The binder, a nanobody, covers a surface of a SnoaL-like domain-containing protein from Pseudomonadota where helices, strands and loops meet. Hydrophobic and aromatic side chains mix there with a few polar and acidic ones, and the nanobody engages them mainly through its third complementarity-determining region, CDR3. All structures are computed, and every change in binding reflects how a structure prediction model scores the interface, with nothing measured.

Target sequence: MSNQIEHQRISALLDREEIRILRQHYSELLDGNNAERMDEVFTEDAEVVVTVGSMKGIAAIKQSLADAYQQFDTQQRAHFPFVHAITNHNIIITGENSATGSCYLLDLVTDRPSAQHPFLLVGRYQDEYARVNGEWRIAKTALDVVWPHAESDK

Starting nanobody: QVQLVESGGGSVQAGGSLRLSCAASGRTSSNYAMAWFRQAPGKERENVAVISNDGETAYYAESVKGRFTISRDNAKNTVYLQMNSLKPEDTAVYYCAALVSWETHYYRPEGYGYWGQGTQVTVSS

Folding the sequences together gives this model.
């Protein structure tokens, strides 16, 4: 038997699942060397915040990722030598077209010798999501680096 | 792409001062956080200072805090390192670099995709 409370709960469940898939899609695009497709995951005016500044707008975001690919992919492969694994994705729906969330990032390097550990970093994303033209997108993301910190690299 | 050119290196007596400049050409450097690194003979390249893309935040290695100041003039696409109270252990080749990877630590060189050729700083006792 359906009621208004049940319909609202089902709608929120579907929205959370779409946002979870959105975050996974971001990782798939990164790991596949698809910086040019980041408009599939970010809003046009999205903001990325890091410890040493921020990037605003989809053009700046795409350019920054393209620069990073050239730095890290010396073999001109079809994908980055990284796996961006997402865990512990908590999502709060804040309105019909708005949500917030957080998740951990396990950034793994896939071209290291097997005797070395694969972690580049452990981080946490703090996200704001917006629904634009019926599609969820990342409107803002901030990365906090959990490990390594300066003391662990002394 | 960005090209970085350092200048202002040289020899100075301990206790003296030098000012390094890093001129950027190509794409505007104001899109990037910028850093100074240094490498002494037989040592790994180490971060000295980092400045955010908007110039509002700076970070320093403990060994240079209070003596060195990083700054930038985004209108001139130039980054500076003012080095005061110089010590013989500051002797190194100094490199300017632009941070291109947002998912790495700013003090590690792996995140930097554009580098200058380096300028020698020699501090005699």

Residues are numbered sequentially along each chain, without an antibody numbering scheme. Each mutant is built on and compared with the working design, the best one so far.

The CDR3 mutation S101K is superior by the score and enters the working design. The original serine only rests against the target's Phe72. Lysine lies along target residues Phe82 and Leu120, hydrogen-bonds to His84 and forms a salt bridge with Asp107. A long hydrocarbon stem with a positive tip appears well matched to a site that combines nonpolar walls with an acid.

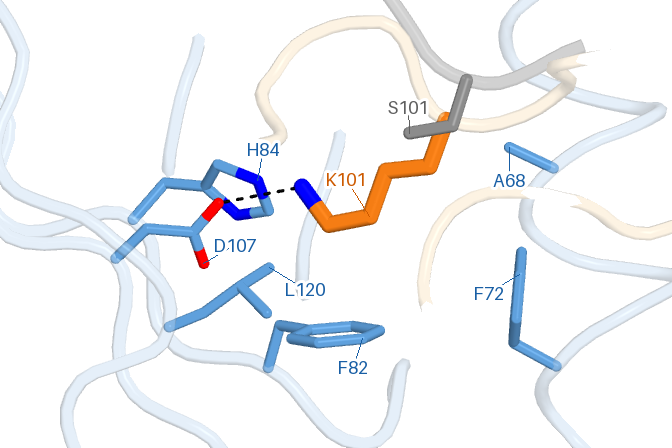
S101K beside target Ala68, Phe72, Phe82, His84, Asp107 and Leu120, with the old side chain gray, the new one orange and target residues blue. Throughout, dashed lines are the polar contacts of just the one model drawn; the discussion ignores those that don't recur across predictions.

With Y59K/V100E, the modelled interaction gets weaker, and the mutant is set aside. The binder's Tyr59, in CDR2, packs against target Thr51 and Val52, whereas lysine only grazes Thr51. Its Val100 fits against target Ala68, Gln71 and Phe72, where glutamate finds no stable partner. The pose also shifts. Both mutations trade packing for charge, so either could be responsible.

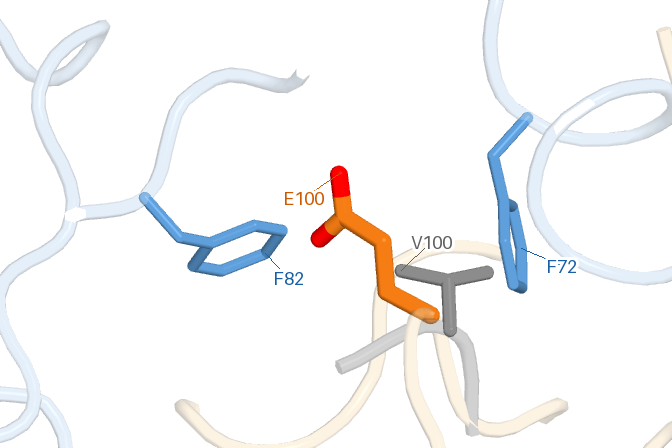
V100E near target Phe72 and Phe82, with the old binder superimposed on the new pose.

Y32F, in CDR1, leaves the score essentially unchanged and is not adopted. Removing the tyrosine hydroxyl eliminates a hydrogen bond to the target's Asp67, which phenylalanine scarcely reaches. That bond seems dispensable, perhaps because water can satisfy the aspartate instead.

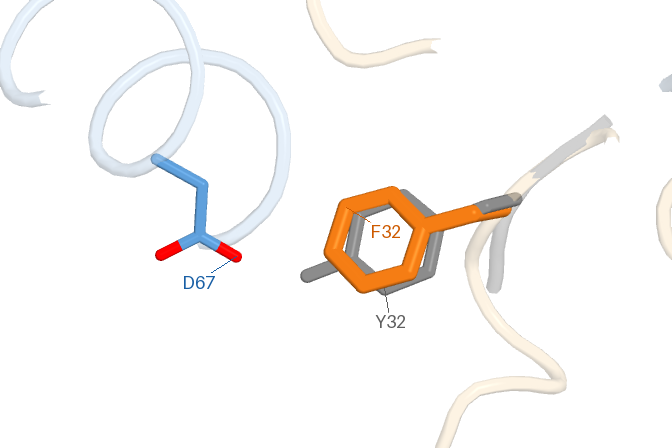
Y32F beside target Asp67.

The mutant E103D/Y107H is inferior by the score. The binder's Glu103 hydrogen-bonds to target Tyr26 and Tyr125 and packs against Tyr26, Leu105 and Leu143. Aspartate, one methylene shorter, loses these contacts and sits near the like charge of target Asp107. Histidine at binder position 107 retains the tyrosine's contact with target Ala150. The shortened acid is the likelier cause, although it is not tested alone, and neither mutation is kept.

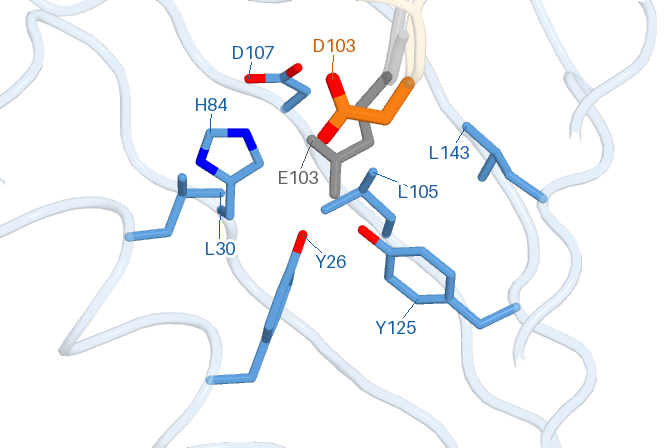
E103D among target Tyr26, Leu30, His84, Leu105, Asp107, Tyr125 and Leu143.

Y32F/L99F makes the modelled interaction stronger, and both mutations are carried forward. Position 32 again gives up its bond to target Asp67. In CDR3, Leu99 hardly reaches the target's Val52, but the larger phenylalanine packs against it, and the neighboring Val100 gains a backbone hydrogen bond to target Ser64. Since Y32F alone is neutral, the gain probably comes from better nonpolar packing at position 99.

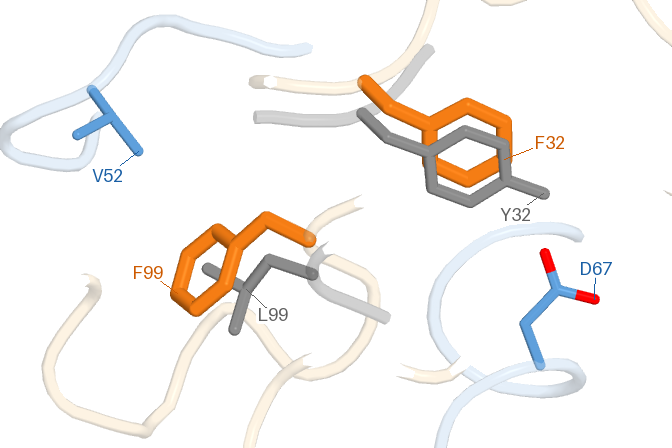
Y32F/L99F with target Val52 and Asp67.

A33L/N53S proves far inferior by the score and is discarded. Leucine at CDR1 position 33 still contacts target Val52, as alanine does, but the binder's Phe99 loses its hold on that valine and Tyr59 detaches from target Thr51. In CDR2, serine fails to reproduce the hydrogen bond from Asn53 to the backbone of target Ser54. Disturbed packing around Val52 and the missing bond may both contribute.

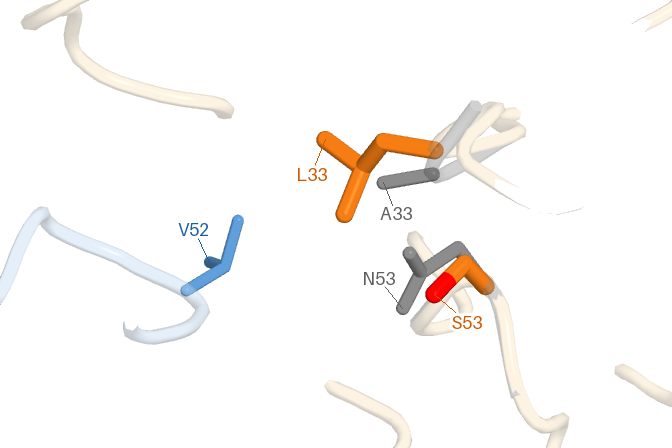
A33L/N53S around target Val52, with the old binder superimposed on the new pose.

The modelled interaction weakens with H105I, so the working design stays as it is. Isoleucine preserves the histidine's packing on target Val145 and Pro148 and adds Leu121, a seemingly good hydrophobic match. Elsewhere, however, the binder's Glu103 loses a hydrogen bond to target His84, and its Tyr107 comes away from target His149. The cost may lie in this rearrangement of CDR3.

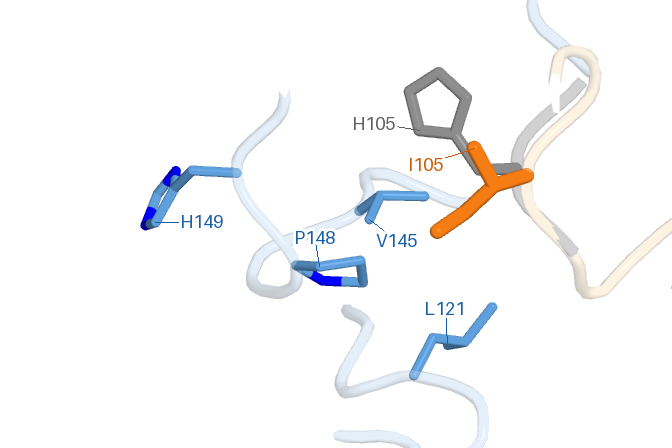
H105I beside target Leu121, Val145, Pro148 and His149.

S30G, in CDR1, is inferior by the score and is dropped. Neither serine nor glycine makes a lasting contact with the target, and the only loss is the distant packing of the binder's Trp102 on target Tyr125. Glycine might loosen the loop, but the contacts offer no clear explanation.

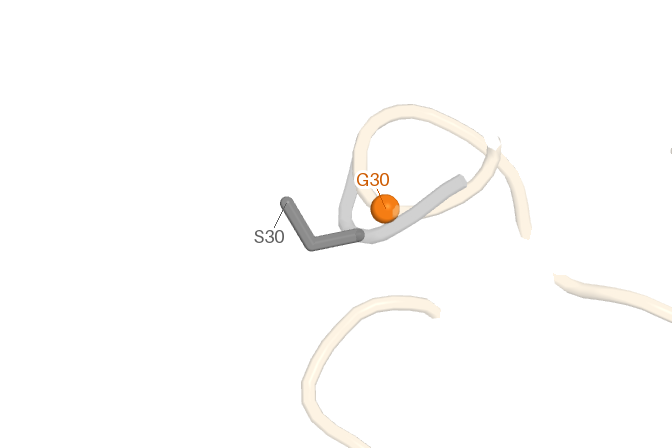
S30G, with no target residue near enough to be drawn.

For N53R/G113L, the modelled interaction becomes much weaker, and neither mutation is retained. Arginine forfeits the asparagine's hydrogen bond to the backbone of target Ser54 and merely brushes Met55. Leucine at CDR3 position 113 packs on target Gln71, which glycine hardly reaches, but may also constrain the loop. Two replacements of Asn53 now coincide with large losses, suggesting that its short amide suits this site, although each comes with a second mutation.

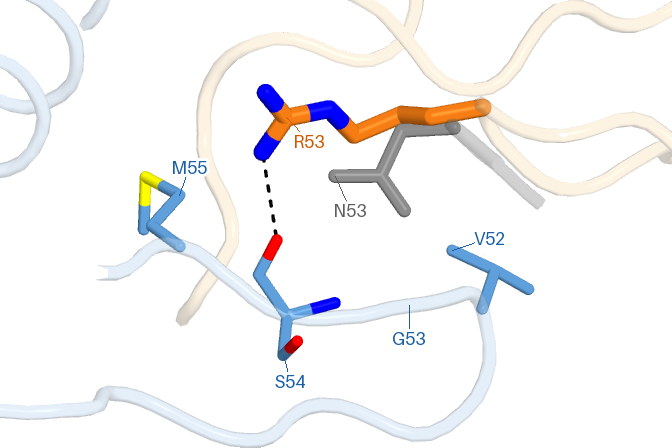
N53R beside target Val52, Gly53, Ser54 and Met55.

By the score, V100T/K101Y is far inferior, and it too is rejected. Threonine keeps the valine's backbone bond to target Ser64 and its packing on Asp67. Tyrosine at position 101 hydrogen-bonds to target His84 and Asp107, but lacks the lysine's salt bridge and its packing on Phe72, Phe82 and Leu120. The contacts point toward position 101, without excluding a cost from the more polar threonine.

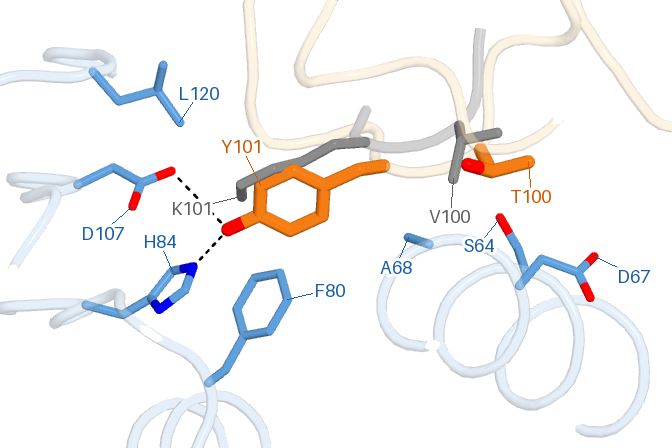
V100T/K101Y among target Ser64, Asp67, Ala68, Phe80, His84, Asp107 and Leu120.

Y114N gives a weaker modelled interaction and is not kept. In the working design, Tyr114 of CDR3 hydrogen-bonds to the target's Asp67, while the shorter asparagine only skims Gln71. The binder's Lys101 also loses contact with target Ala68 and Leu120, so the aromatic ring may help to brace the loop.

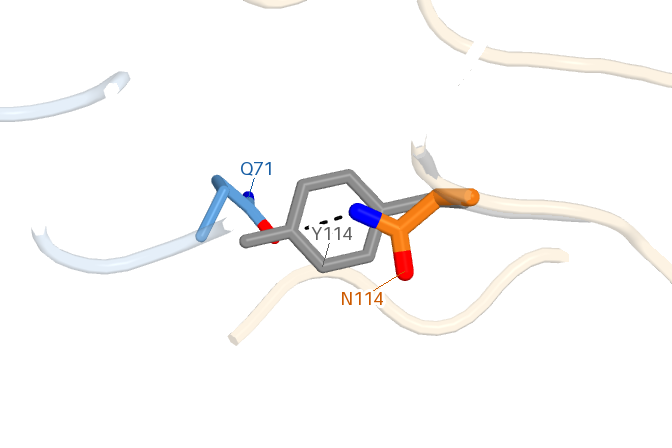
Y114N near target Gln71, with the old binder superimposed on the new pose.

K101W/Y106R scores about level with the working design, which is therefore retained. Tryptophan abandons the lysine's links to target His84 and Asp107, and in a shifted pose residue 101 forms backbone hydrogen bonds with target Thr51 and Val52. Arginine at CDR3 position 106 gives up the tyrosine's packing on Val52, keeps that on Thr51 and adds a hydrogen bond to the Thr51 backbone. These new bonds may offset the loss of the lysine.

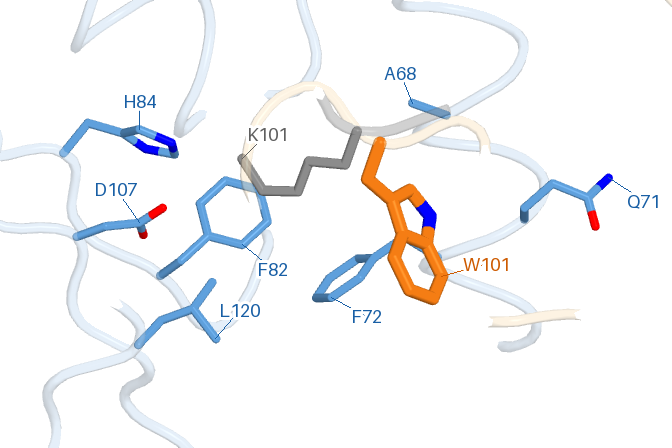
K101W among target Ala68, Gln71, Phe72, Phe82, His84, Asp107 and Leu120.

The CDR1 pair R27F/A33S weakens the modelled interaction greatly and is left behind. The binder's Arg27 packs on target Gln63 and forms a salt bridge with Asp67, and phenylalanine does neither. Serine at position 33 exchanges the alanine's packing on target Val52 for a hydrogen bond to its backbone. As in the mutant containing A33L, the binder's Tyr59 and Phe99 lose contacts with Thr51 and Val52. Either this disruption or the lost charge pair could account for the result.

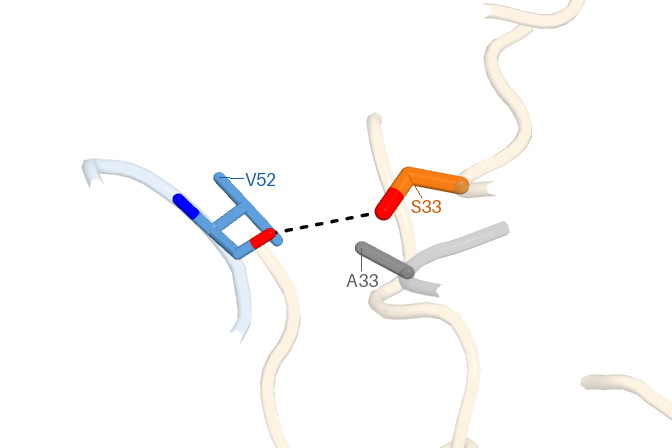
A33S beside target Val52.

K101R is far inferior by the score, so lysine stays. Arginine maintains the salt bridge with target Asp107 and the packing on Ala68 and Phe72, but loses the hydrogen bond to His84 and the contacts with Phe82 and Leu120. The binder's Glu103 also ends up near the like charge of Asp107. Positive charge alone is evidently insufficient, and the broad guanidinium group may fit less well than the compact amine.

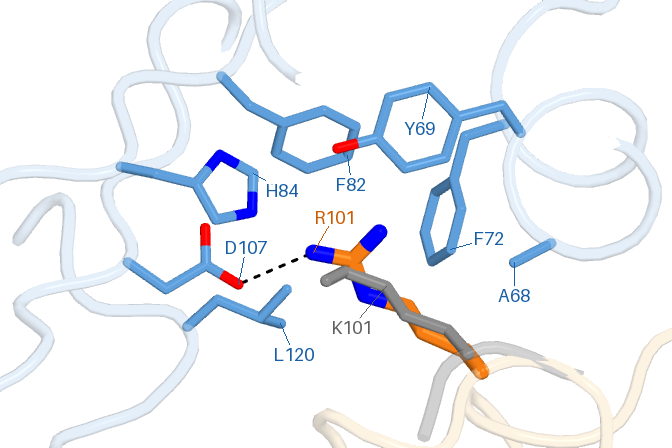
K101R among target Ala68, Tyr69, Phe72, Phe82, His84, Asp107 and Leu120.

With H105I/Y106R, the modelled interaction gets stronger, and both mutations join the working design. Isoleucine packs on target Leu121 and Pro148, in place of the histidine's Val145 and Pro148. Arginine again releases target Val52 while packing on Thr51 and bonding to its backbone. The binder's Asn53 and Phe99 gain packing along target residues 51 to 53, although Tyr59 loses its bond to Thr51. Because H105I alone is inferior, the benefit probably arises from Arg106 or from the two together.

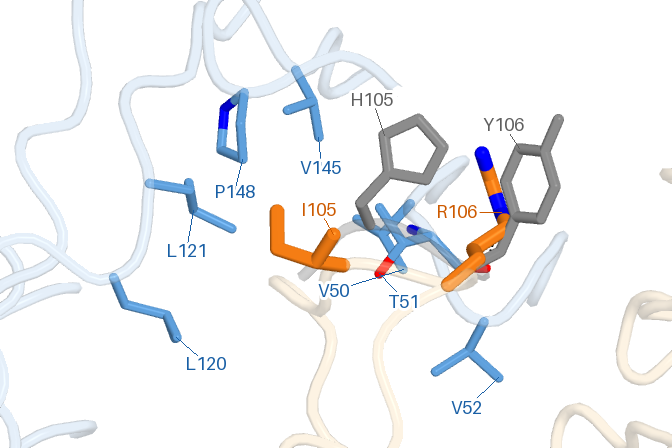
H105I/Y106R with target Val50, Thr51, Val52, Leu120, Leu121, Val145 and Pro148.

This mutant is the best design overall, carrying Y32F/L99F/S101K/H105I/Y106R. It is far superior to the starting nanobody by the score, and its interface is predicted with confidence.

Final nanobody: QVQLVESGGGSVQAGGSLRLSCAASGRTSSNFAMAWFRQAPGKERENVAVISNDGETAYYAESVKGRFTISRDNAKNTVYLQMNSLKPEDTAVYYCAAFVKWETIRYRPEGYGYWGQGTQVTVSS

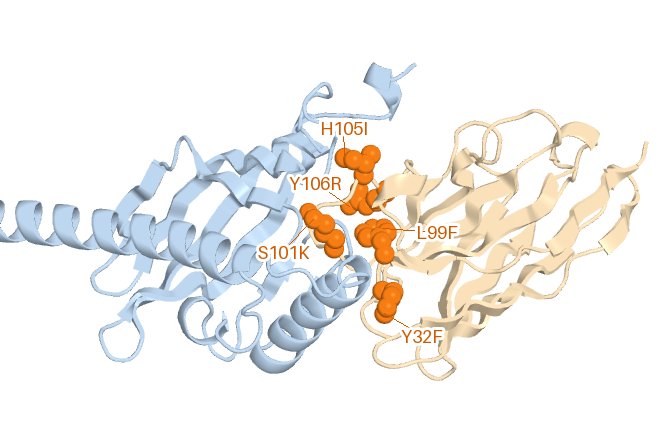
The whole final complex, with the target pale blue, the binder pale orange and side chains that differ from the start as orange spheres.

The predictions favor a binder whose CDR3 matches this surface in both reach and chemistry. Lysine is preferred at position 101, where it runs past the target's phenylalanines to His84 and Asp107. Glu103 has the length to hydrogen-bond with target Tyr26, His84 and Tyr125. Between them, Trp102 lies in a hydrophobic site that includes target Phe42, Val48, Val50, Met55, Ile61 and Leu65, though no mutant tests its importance.

The target's loop around Thr51 and Val52 appears to want nonpolar packing from Phe99 and a small Ala33, together with hydrogen bonds to the target backbone from Asn53 and Arg106. Isoleucine at position 105 is favored only alongside that arginine. Val100 and Tyr114 suit the target helix bearing Asp67 and Gln71, while the binder's Tyr107 and Arg108 engage target Asp153. The predictions argue against arginine at position 101, glycine at 30 and asparagine at 114. Less certainly, because the evidence comes from paired mutations, they also disfavor tyrosine at 101, an acid at 100, a shorter acid at 103, and the tested replacements of Arg27, Ala33, Asn53 and Tyr59.